# A nanobody against the helical face of TusA

The surface covered on the bacterial sulfurtransferase TusA consists of two helical stretches and the loop leading into the first. It mixes nonpolar side chains, including proline, methionine and tryptophan, with acidic and basic ones.

Target sequence: MSEFKTIDARNTFCPGPLMELITYMKQAAVGDTLELLSTDNGTASDVPEWIDKVGHEMISSEKVGEVWHMKVRKLK

Starting nanobody (VHH): QVQLVESGGGLVQPGGSLRLSCAASGRGFEDYFINWVRQPPGKGLEWVSGIIPEDDFPVYADSVEGRFTIIRDNDKKMVYLQMTSLKTEDTAVYYCAKDDLYKPSGSYLFSSEGQGTQVTVSS

A model of the two together, with the target as the first chain:
Amino acid sequence: MSEFKTIDARNTFCPGPLMELITYMKQAAVGDTLELLSTDNGTASDVPEWIDKVGHEMISSEKVGEVWHMKVRKLK
Amino acid sequence: QVQLVESGGGLVQPGGSLRLSCAASGRGFEDYFINWVRQPPGKGLEWVSGIIPEDDFPVYADSVEGRFTIIRDNDKKMVYLQMTSLKTEDTAVYYCAKDDLYKPSGSYLFSSEGQGTQVTVSS
Repeated sequence: MSEFKTIDARNTFCPGPLMELITYMKQAAVGDTLELLSTDNGTASDVPEWIDKVGHEMISSEKVGEVWHMKVRKLK
Repeated sequence: QVQLVESGGGLVQPGGSLRLSCAASGRGFEDYFINWVRQPPGKGLEWVSGIIPEDDFPVYADSVEGRFTIIRDNDKKMVYLQMTSLKTEDTAVYYCAKDDLYKPSGSYLFSSEGQGTQVTVSS
């Protein structure tokens, strides 16, 4: 059974939000979905690039107000 | 434990280039998130760039993206910061640091006790 987790990094700045995502991704099971919340535009650029490089799935990336909502799935 | 020592700073003109070096000693270098931070005159620490250990994925602050390149050489236990298109705003003491980039308080912890390396961009 896959799980869903929301990581709230809205009070941090680069590279903090990306590092939190990486930490949670290491603990997640294959098939799990993680959501990262960040107000940092650099994070919104780096996350899709990192996800693609390491071979996970970028489900969505949407900016709602000032907050980026990035959903990813662990594939391996 | 890893120890980090910075070098390669100097005086350059705007638009110039400079390469900083971060020499590591000790064990486990390959496993650390290594970062460059800087302290401009009269200001606090500002994160510049980092390199993630697993895939050598580089990350950059907006102010330096496109101009700076971070490179890790695991064989030599070195991290470099190649700086190009330098601006007067890049003037700072540059430090390399491991792992402790972020704290809830927003403070950075340095793994290096060195003096850093001075970069001065001036015409």

The structures described here are computed, and every binding outcome is inferred from them, with nothing measured. Numbering runs sequentially along each chain and follows no antibody scheme. Each variant is made from the current lead and compared with it, beginning with the starting design, which has no reliable modelled placement on TusA.

## CDR2 and CDR3 across the two helices

The double substitution p.Asp55Met/p.Gly106Arg is predicted to improve binding and becomes the current lead. The binder now takes a defined position, with Met55 in CDR2 against target Val54 and Arg106 in CDR3 forming a salt bridge with target Glu20. Methionine plausibly suits a nonpolar neighbor better than aspartate does, while arginine supplies a charge that glycine lacks. This variant does not separate their contributions.

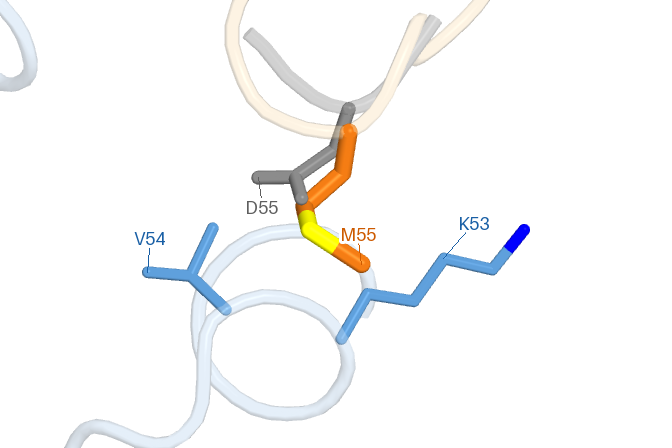
Binder p.Asp55Met beside target Lys53 and Val54, with the old side chain gray, the new one orange and target residues blue. Here and below, any dashes link polar atoms that lie close in one sampled model; the text counts only contacts that most of the models share.

The reversion p.Gly106Arg back to glycine, written p.Arg106Gly, is predicted to be harmless. The salt bridge to target Glu20 disappears, and glycine makes no lasting contact in its place. This suggests that Met55 can sustain the earlier gain in this background. With no advantage to the reversion, the current lead keeps Arg106.

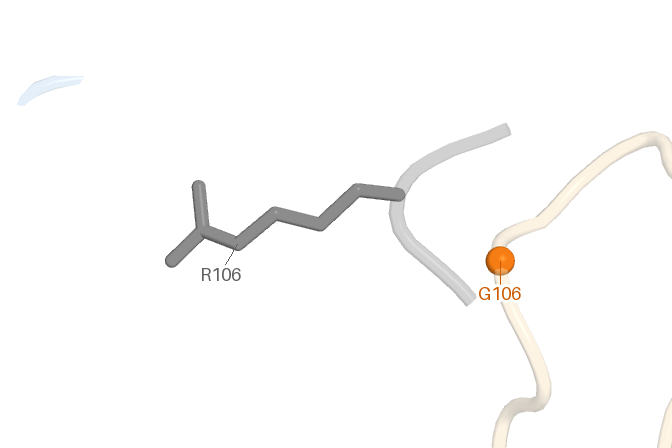
Binder p.Arg106Gly, with the old binder overlaid on the new pose and no target residue near enough to draw.

Combining p.Pro104Ile/p.Arg106Gly leaves predicted binding about the same. Binder position 104 trades its packing against target Thr23 for a glancing contact with Glu20, and Gly106, without the salt bridge, only grazes target Thr12. The backbone hydrogen bond from binder Leu101 to target Thr23 also goes. The contacts do not explain why these losses cost so little, and neither substitution is kept.

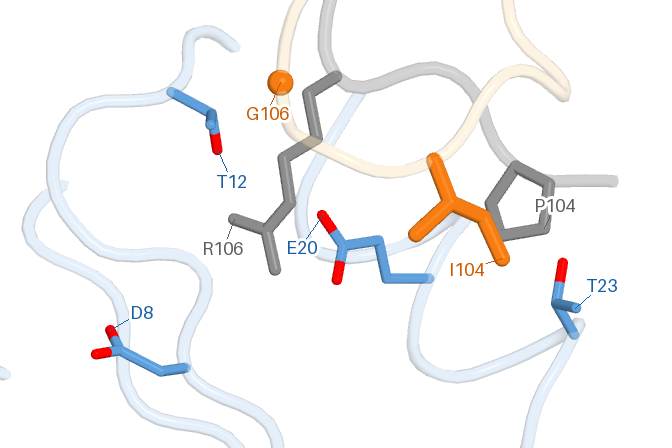
Binder p.Pro104Ile/p.Arg106Gly with target Asp8, Thr12, Glu20 and Thr23.

The CDR3 variant p.Pro104Asn/p.Tyr108Asn is computed to be neutral and is not carried forward. In the current lead, Pro104 rests on target Thr23 and Tyr108 on target Pro15 and Gly16. Neither small, polar asparagine holds a contact, and binder Leu101 again loses its hydrogen bond to target Thr23. Both rings appear dispensable at this stage.

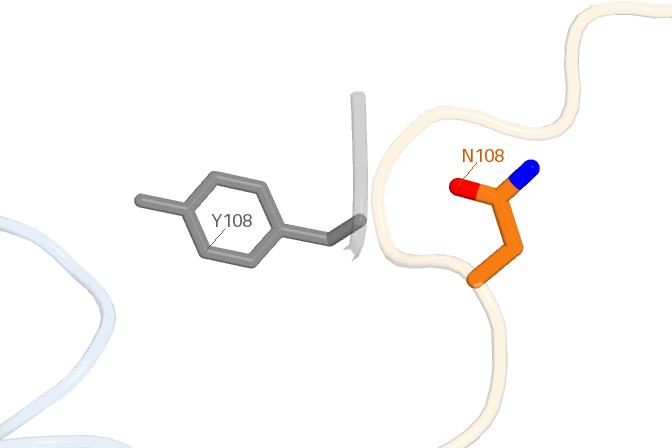
Binder p.Tyr108Asn, with the old binder superimposed on the new pose and no target residue within drawing range.

With p.Ile52Leu/p.Pro104Met, predicted binding is essentially unchanged, so the current lead stands. Ile52 in CDR2 lies against target Leu18 and Ile22, whereas leucine retains only Ile22. Binder Met104 gives up the contact with target Thr23, and binder Glu54 comes away from target Val54. Leucine preserves the size and nonpolar character of isoleucine, which may be why it is tolerated.

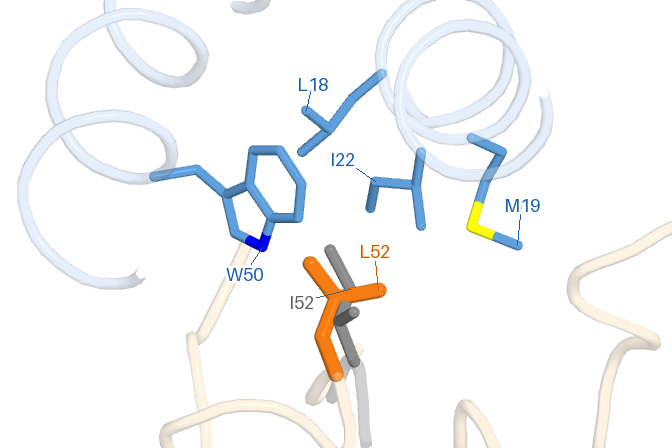
Binder p.Ile52Leu among target Leu18, Met19, Ile22 and Trp50.

## The CDR2 patch and its surroundings

The charge reversal p.Glu54Lys is predicted to impair binding. Binder Glu54 sits against target Val54, but with lysine there the complex can no longer be placed reliably. Repulsion from nearby target Lys26 is a possible cause, although the glutamate has no salt bridge with that residue. Glu54 stays.

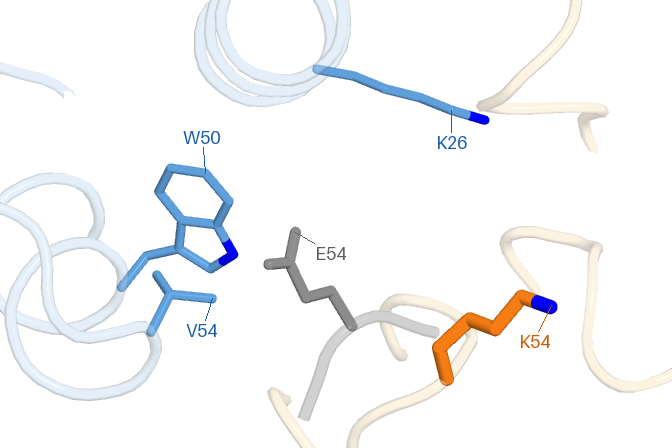
Binder p.Glu54Lys with target Lys26, Trp50 and Val54.

At the end of CDR1, p.Asn35Tyr brings neither a predicted gain nor a loss and is set aside. Neither side chain engages the target consistently. Elsewhere, binder Asp99 gains packing against target Met19, while binder Arg106 loses its salt bridge to target Glu20 and binder Tyr108 leaves target Pro15. The larger ring may shift CDR3 indirectly, with effects that roughly cancel.

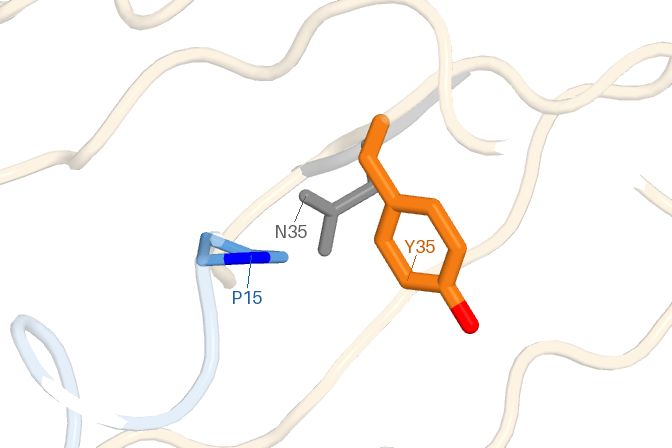
Binder p.Asn35Tyr shown with target Pro15.

The pair p.Ile52Asn/p.Tyr102Phe produces a large predicted loss and is dropped. In the current lead, Ile52 contacts target Leu18 and Ile22, and Tyr102 lies along target Lys26; the variant has no dependable pose. A polar amide is a poor partner for two aliphatic side chains, which makes Asn52 the likelier cause. Removal of the tyrosine hydroxyl is not tested alone, however, and may contribute.

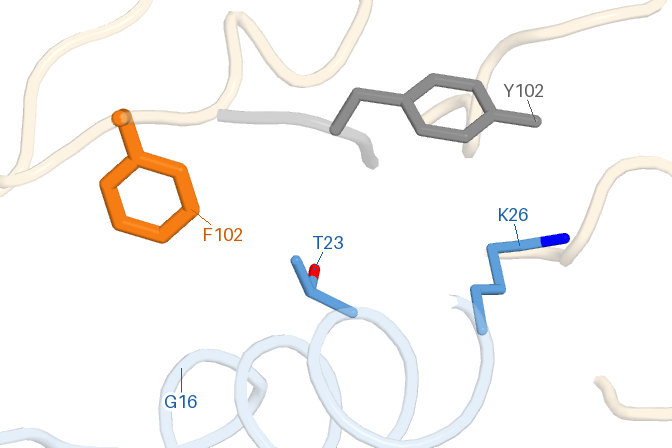
Binder p.Tyr102Phe, with the variant overlaid on the earlier design's pose, near target Gly16, Thr23 and Lys26.

Further along CDR2, p.Phe57Tyr/p.Val59Lys is computed to be unfavorable. Binder Phe57 nestles against target Asp46, Glu49, Trp50 and Lys53, while binder Val59 brushes target Pro15, Leu18 and Asp46. After the substitutions, the binder's placement becomes uncertain. The added hydroxyl may fit poorly against the helix, or lysine may be too long and charged for a partly nonpolar site. The current lead retains both original residues.

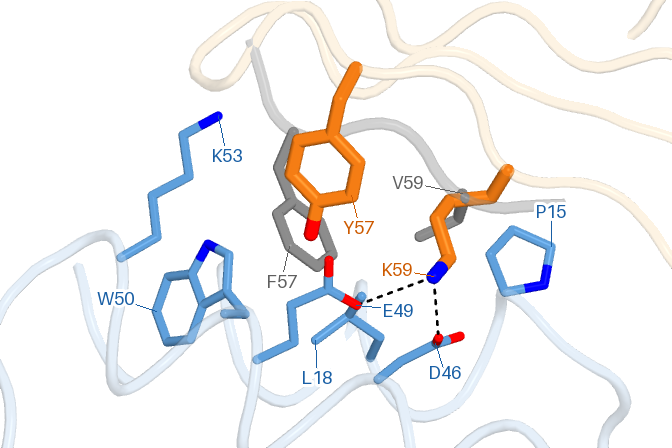
Binder p.Phe57Tyr/p.Val59Lys with target Pro15, Leu18, Asp46, Glu49, Trp50 and Lys53.

## The target's first helix and adjoining loop

In CDR3, p.Tyr108His is predicted to be harmless but offers no gain, and tyrosine stays. The smaller, more polar histidine does not maintain the packing against target Pro15 and Gly16. As with asparagine at this position, the result suggests that this packing contributes little.

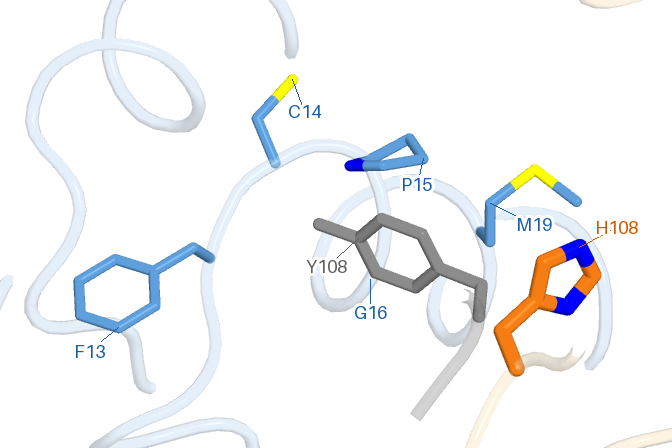
Binder p.Tyr108His beside target Phe13, Cys14, Pro15, Gly16 and Met19.

The pair p.Tyr102Asp/p.Ser105Pro produces a large predicted gain and becomes the current lead. Where binder Tyr102 leaned on target Lys26, Asp102 forms a salt bridge with it. Binder Pro105 lightly touches target Glu20, whereas serine had no stable contact. Neighboring binder residues also engage: Asp99 meets target Met19, Asp100 makes a backbone hydrogen bond to target Lys26, and Pro104 reaches target Tyr24. Charge pairing and a loop stiffened by proline could both help seat CDR3, so the credit belongs to the pair.

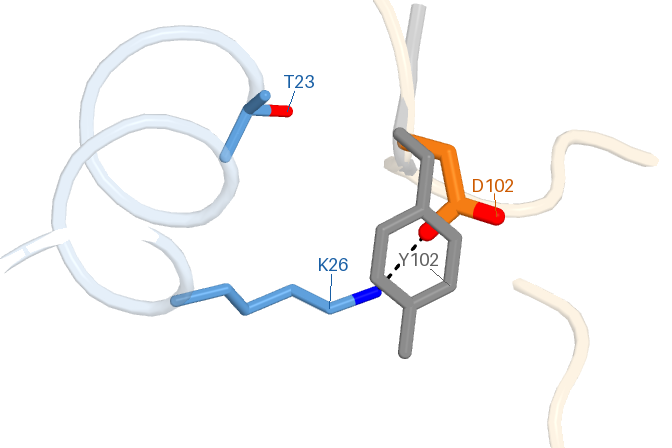
Binder p.Tyr102Asp next to target Thr23 and Lys26.

Predicted binding holds steady with p.Phe33Met/p.Tyr108Arg, which is not adopted. Met33 in CDR1 covers target Pro15 and Met19 as phenylalanine does, suggesting that a nonpolar side chain can serve here without a ring. Binder Arg108 loses the tyrosine's contact with target Pro15. The hydrogen bond from binder Asp100 to target Lys26 and the packing of binder Pro104 against target Tyr24 also lapse, at no evident cost.

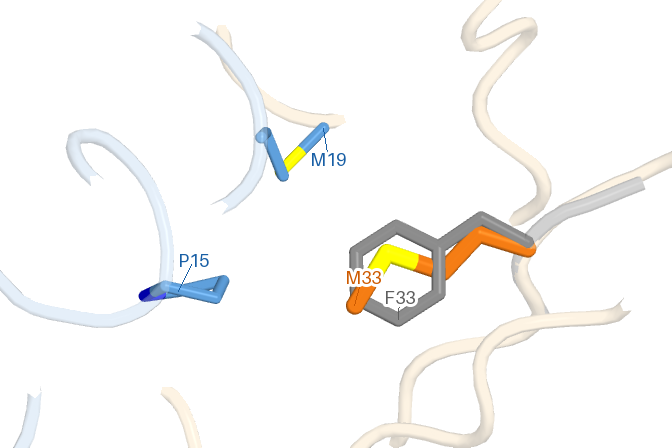
Binder p.Phe33Met against target Pro15 and Met19.

The single substitution p.Pro104Ala is predicted to be helpful and is carried into the current lead. Alanine preserves proline's contacts with target Thr23 and Tyr24, and binder Leu109 now settles against target Gly16. With proline also at binder position 105, freeing the backbone at 104 may let the loop fit more closely. The larger isoleucine, asparagine and methionine all lost the packing on target Thr23, though in an earlier background and alongside other substitutions.

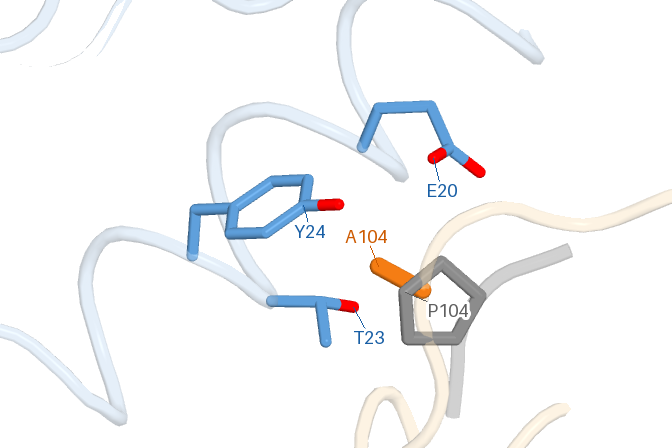
Binder p.Pro104Ala with target Glu20, Thr23 and Tyr24.

Changing two CDR3 residues, p.Lys103Asp/p.Leu109Tyr, is predicted to be harmful, and the current lead is retained. Binder Lys103 only skims target Thr23, and aspartate loses even that. Tyr109 fails to keep leucine's contact with target Gly16, and binder Arg106 loses a hydrogen bond to the backbone of target Met19. Tyrosine may be too bulky for this close approach, or another acidic residue may unsettle an already aspartate-rich loop.

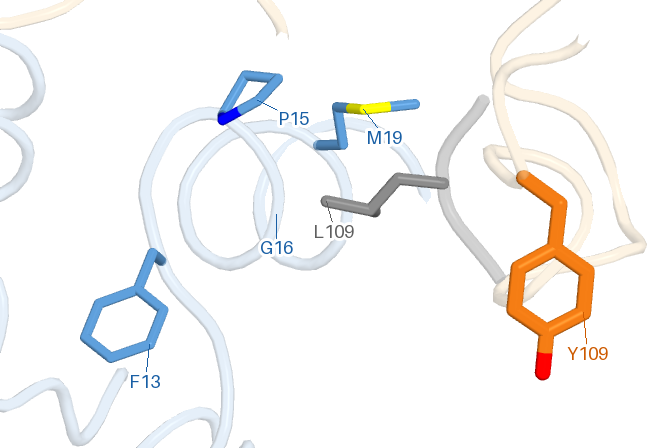
Binder p.Leu109Tyr near target Phe13, Pro15, Gly16 and Met19.

Repeated in the current lead, p.Arg106Gly is computed to be strongly unfavorable, so arginine remains. By now binder Arg106 packs against target Met19 and hydrogen bonds to its backbone, makes both a salt bridge and a backbone hydrogen bond with target Glu20, and hydrogen bonds to target Thr23. Glycine replaces none of this. Binder Val59, Asp100 and Leu101 also lose contacts with target Asp46, Lys26 and Met19, respectively. New packing of binder Pro105 on target Tyr24 and binder Tyr108 on target Met19 does not compensate. The same substitution was neutral earlier, so the remodelled CDR3 appears to depend on an arginine that the earlier loop could spare.

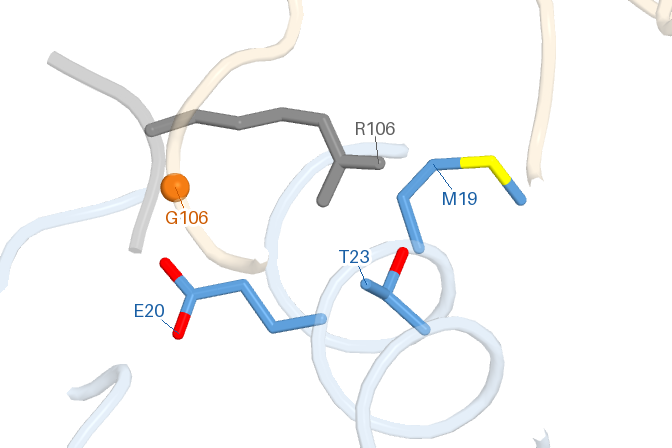
Binder p.Arg106Gly beside target Met19, Glu20 and Thr23.

The variant p.Asp102Tyr/p.Lys103Asp is predicted to impair binding greatly and is not kept. In the current lead, Asp102 only grazes target Thr23, Lys26 and Gln27, so a broken salt bridge is not a sufficient explanation. Binder Tyr102 returns to packing against target Lys26, while Asp103 loses lysine's slight contact with target Thr23. Binder Ile52 gains target Met19, but binder Met55, Asp99 and Asp100 lose their contacts with target Val54, Met19 and Lys26, respectively. Moving the negative charge along by one residue may disturb how the whole binder sits, although neither substitution is isolated.

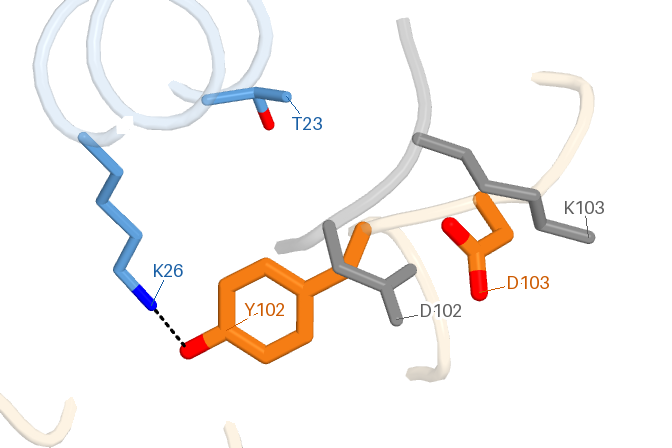
Binder p.Asp102Tyr/p.Lys103Asp with target Thr23 and Lys26.

## The whole interface

The best design overall carries p.Asp55Met/p.Tyr102Asp/p.Pro104Ala/p.Ser105Pro/p.Gly106Arg. It shows a large predicted gain over the start, and its interface is modelled with moderate confidence.

Final sequence: QVQLVESGGGLVQPGGSLRLSCAASGRGFEDYFINWVRQPPGKGLEWVSGIIPEMDFPVYADSVEGRFTIIRDNDKKMVYLQMTSLKTEDTAVYYCAKDDLDKAPRSYLFSSEGQGTQVTVSS

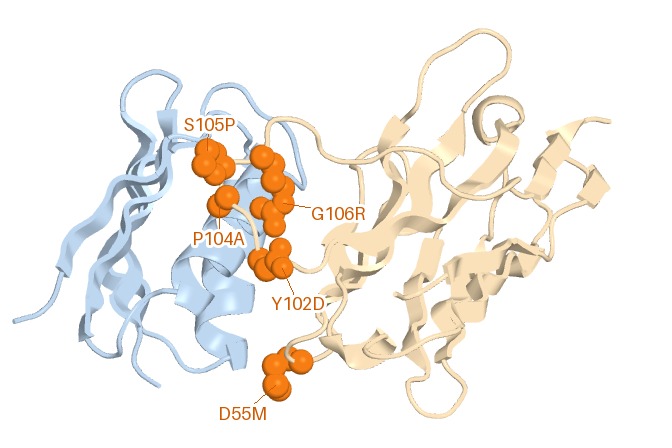
The final complex, with the target pale blue, the binder pale orange and the side chains that differ from the start as orange spheres.

In CDR2, the predictions favor nonpolar coverage of the target. That means an aliphatic residue at binder position 52 against target Leu18, Ile22 and Trp50, methionine at 55 against target Lys53 and Val54, and phenylalanine at 57 against target Glu49, Trp50 and Lys53, with binder Glu54 and Val59 retained. Binder position 33 accepts phenylalanine or methionine over target Pro15 and Met19. Binder Trp47 and Phe110 also cover target Pro15, but no variant tests them.

In CDR3, the predictions favor arginine at 106, engaging target Met19, Glu20 and Thr23, together with Asp102 near target Lys26, a small alanine at 104 and proline at 105. Backbone hydrogen bonds from binder Asp100 and Leu101 tie this loop to the helix, and binder Leu109 sits against target Gly16. Binder position 108 tolerates varied side chains.

The predictions argue against lysine at binder position 54 and against glycine at 106 in the remodelled loop. They also disfavor the binder combinations of Asn52 with Phe102, Tyr57 with Lys59, and Asp103 with tyrosine at either 102 or 109. A position that seems dispensable deserves retesting once its neighbors change.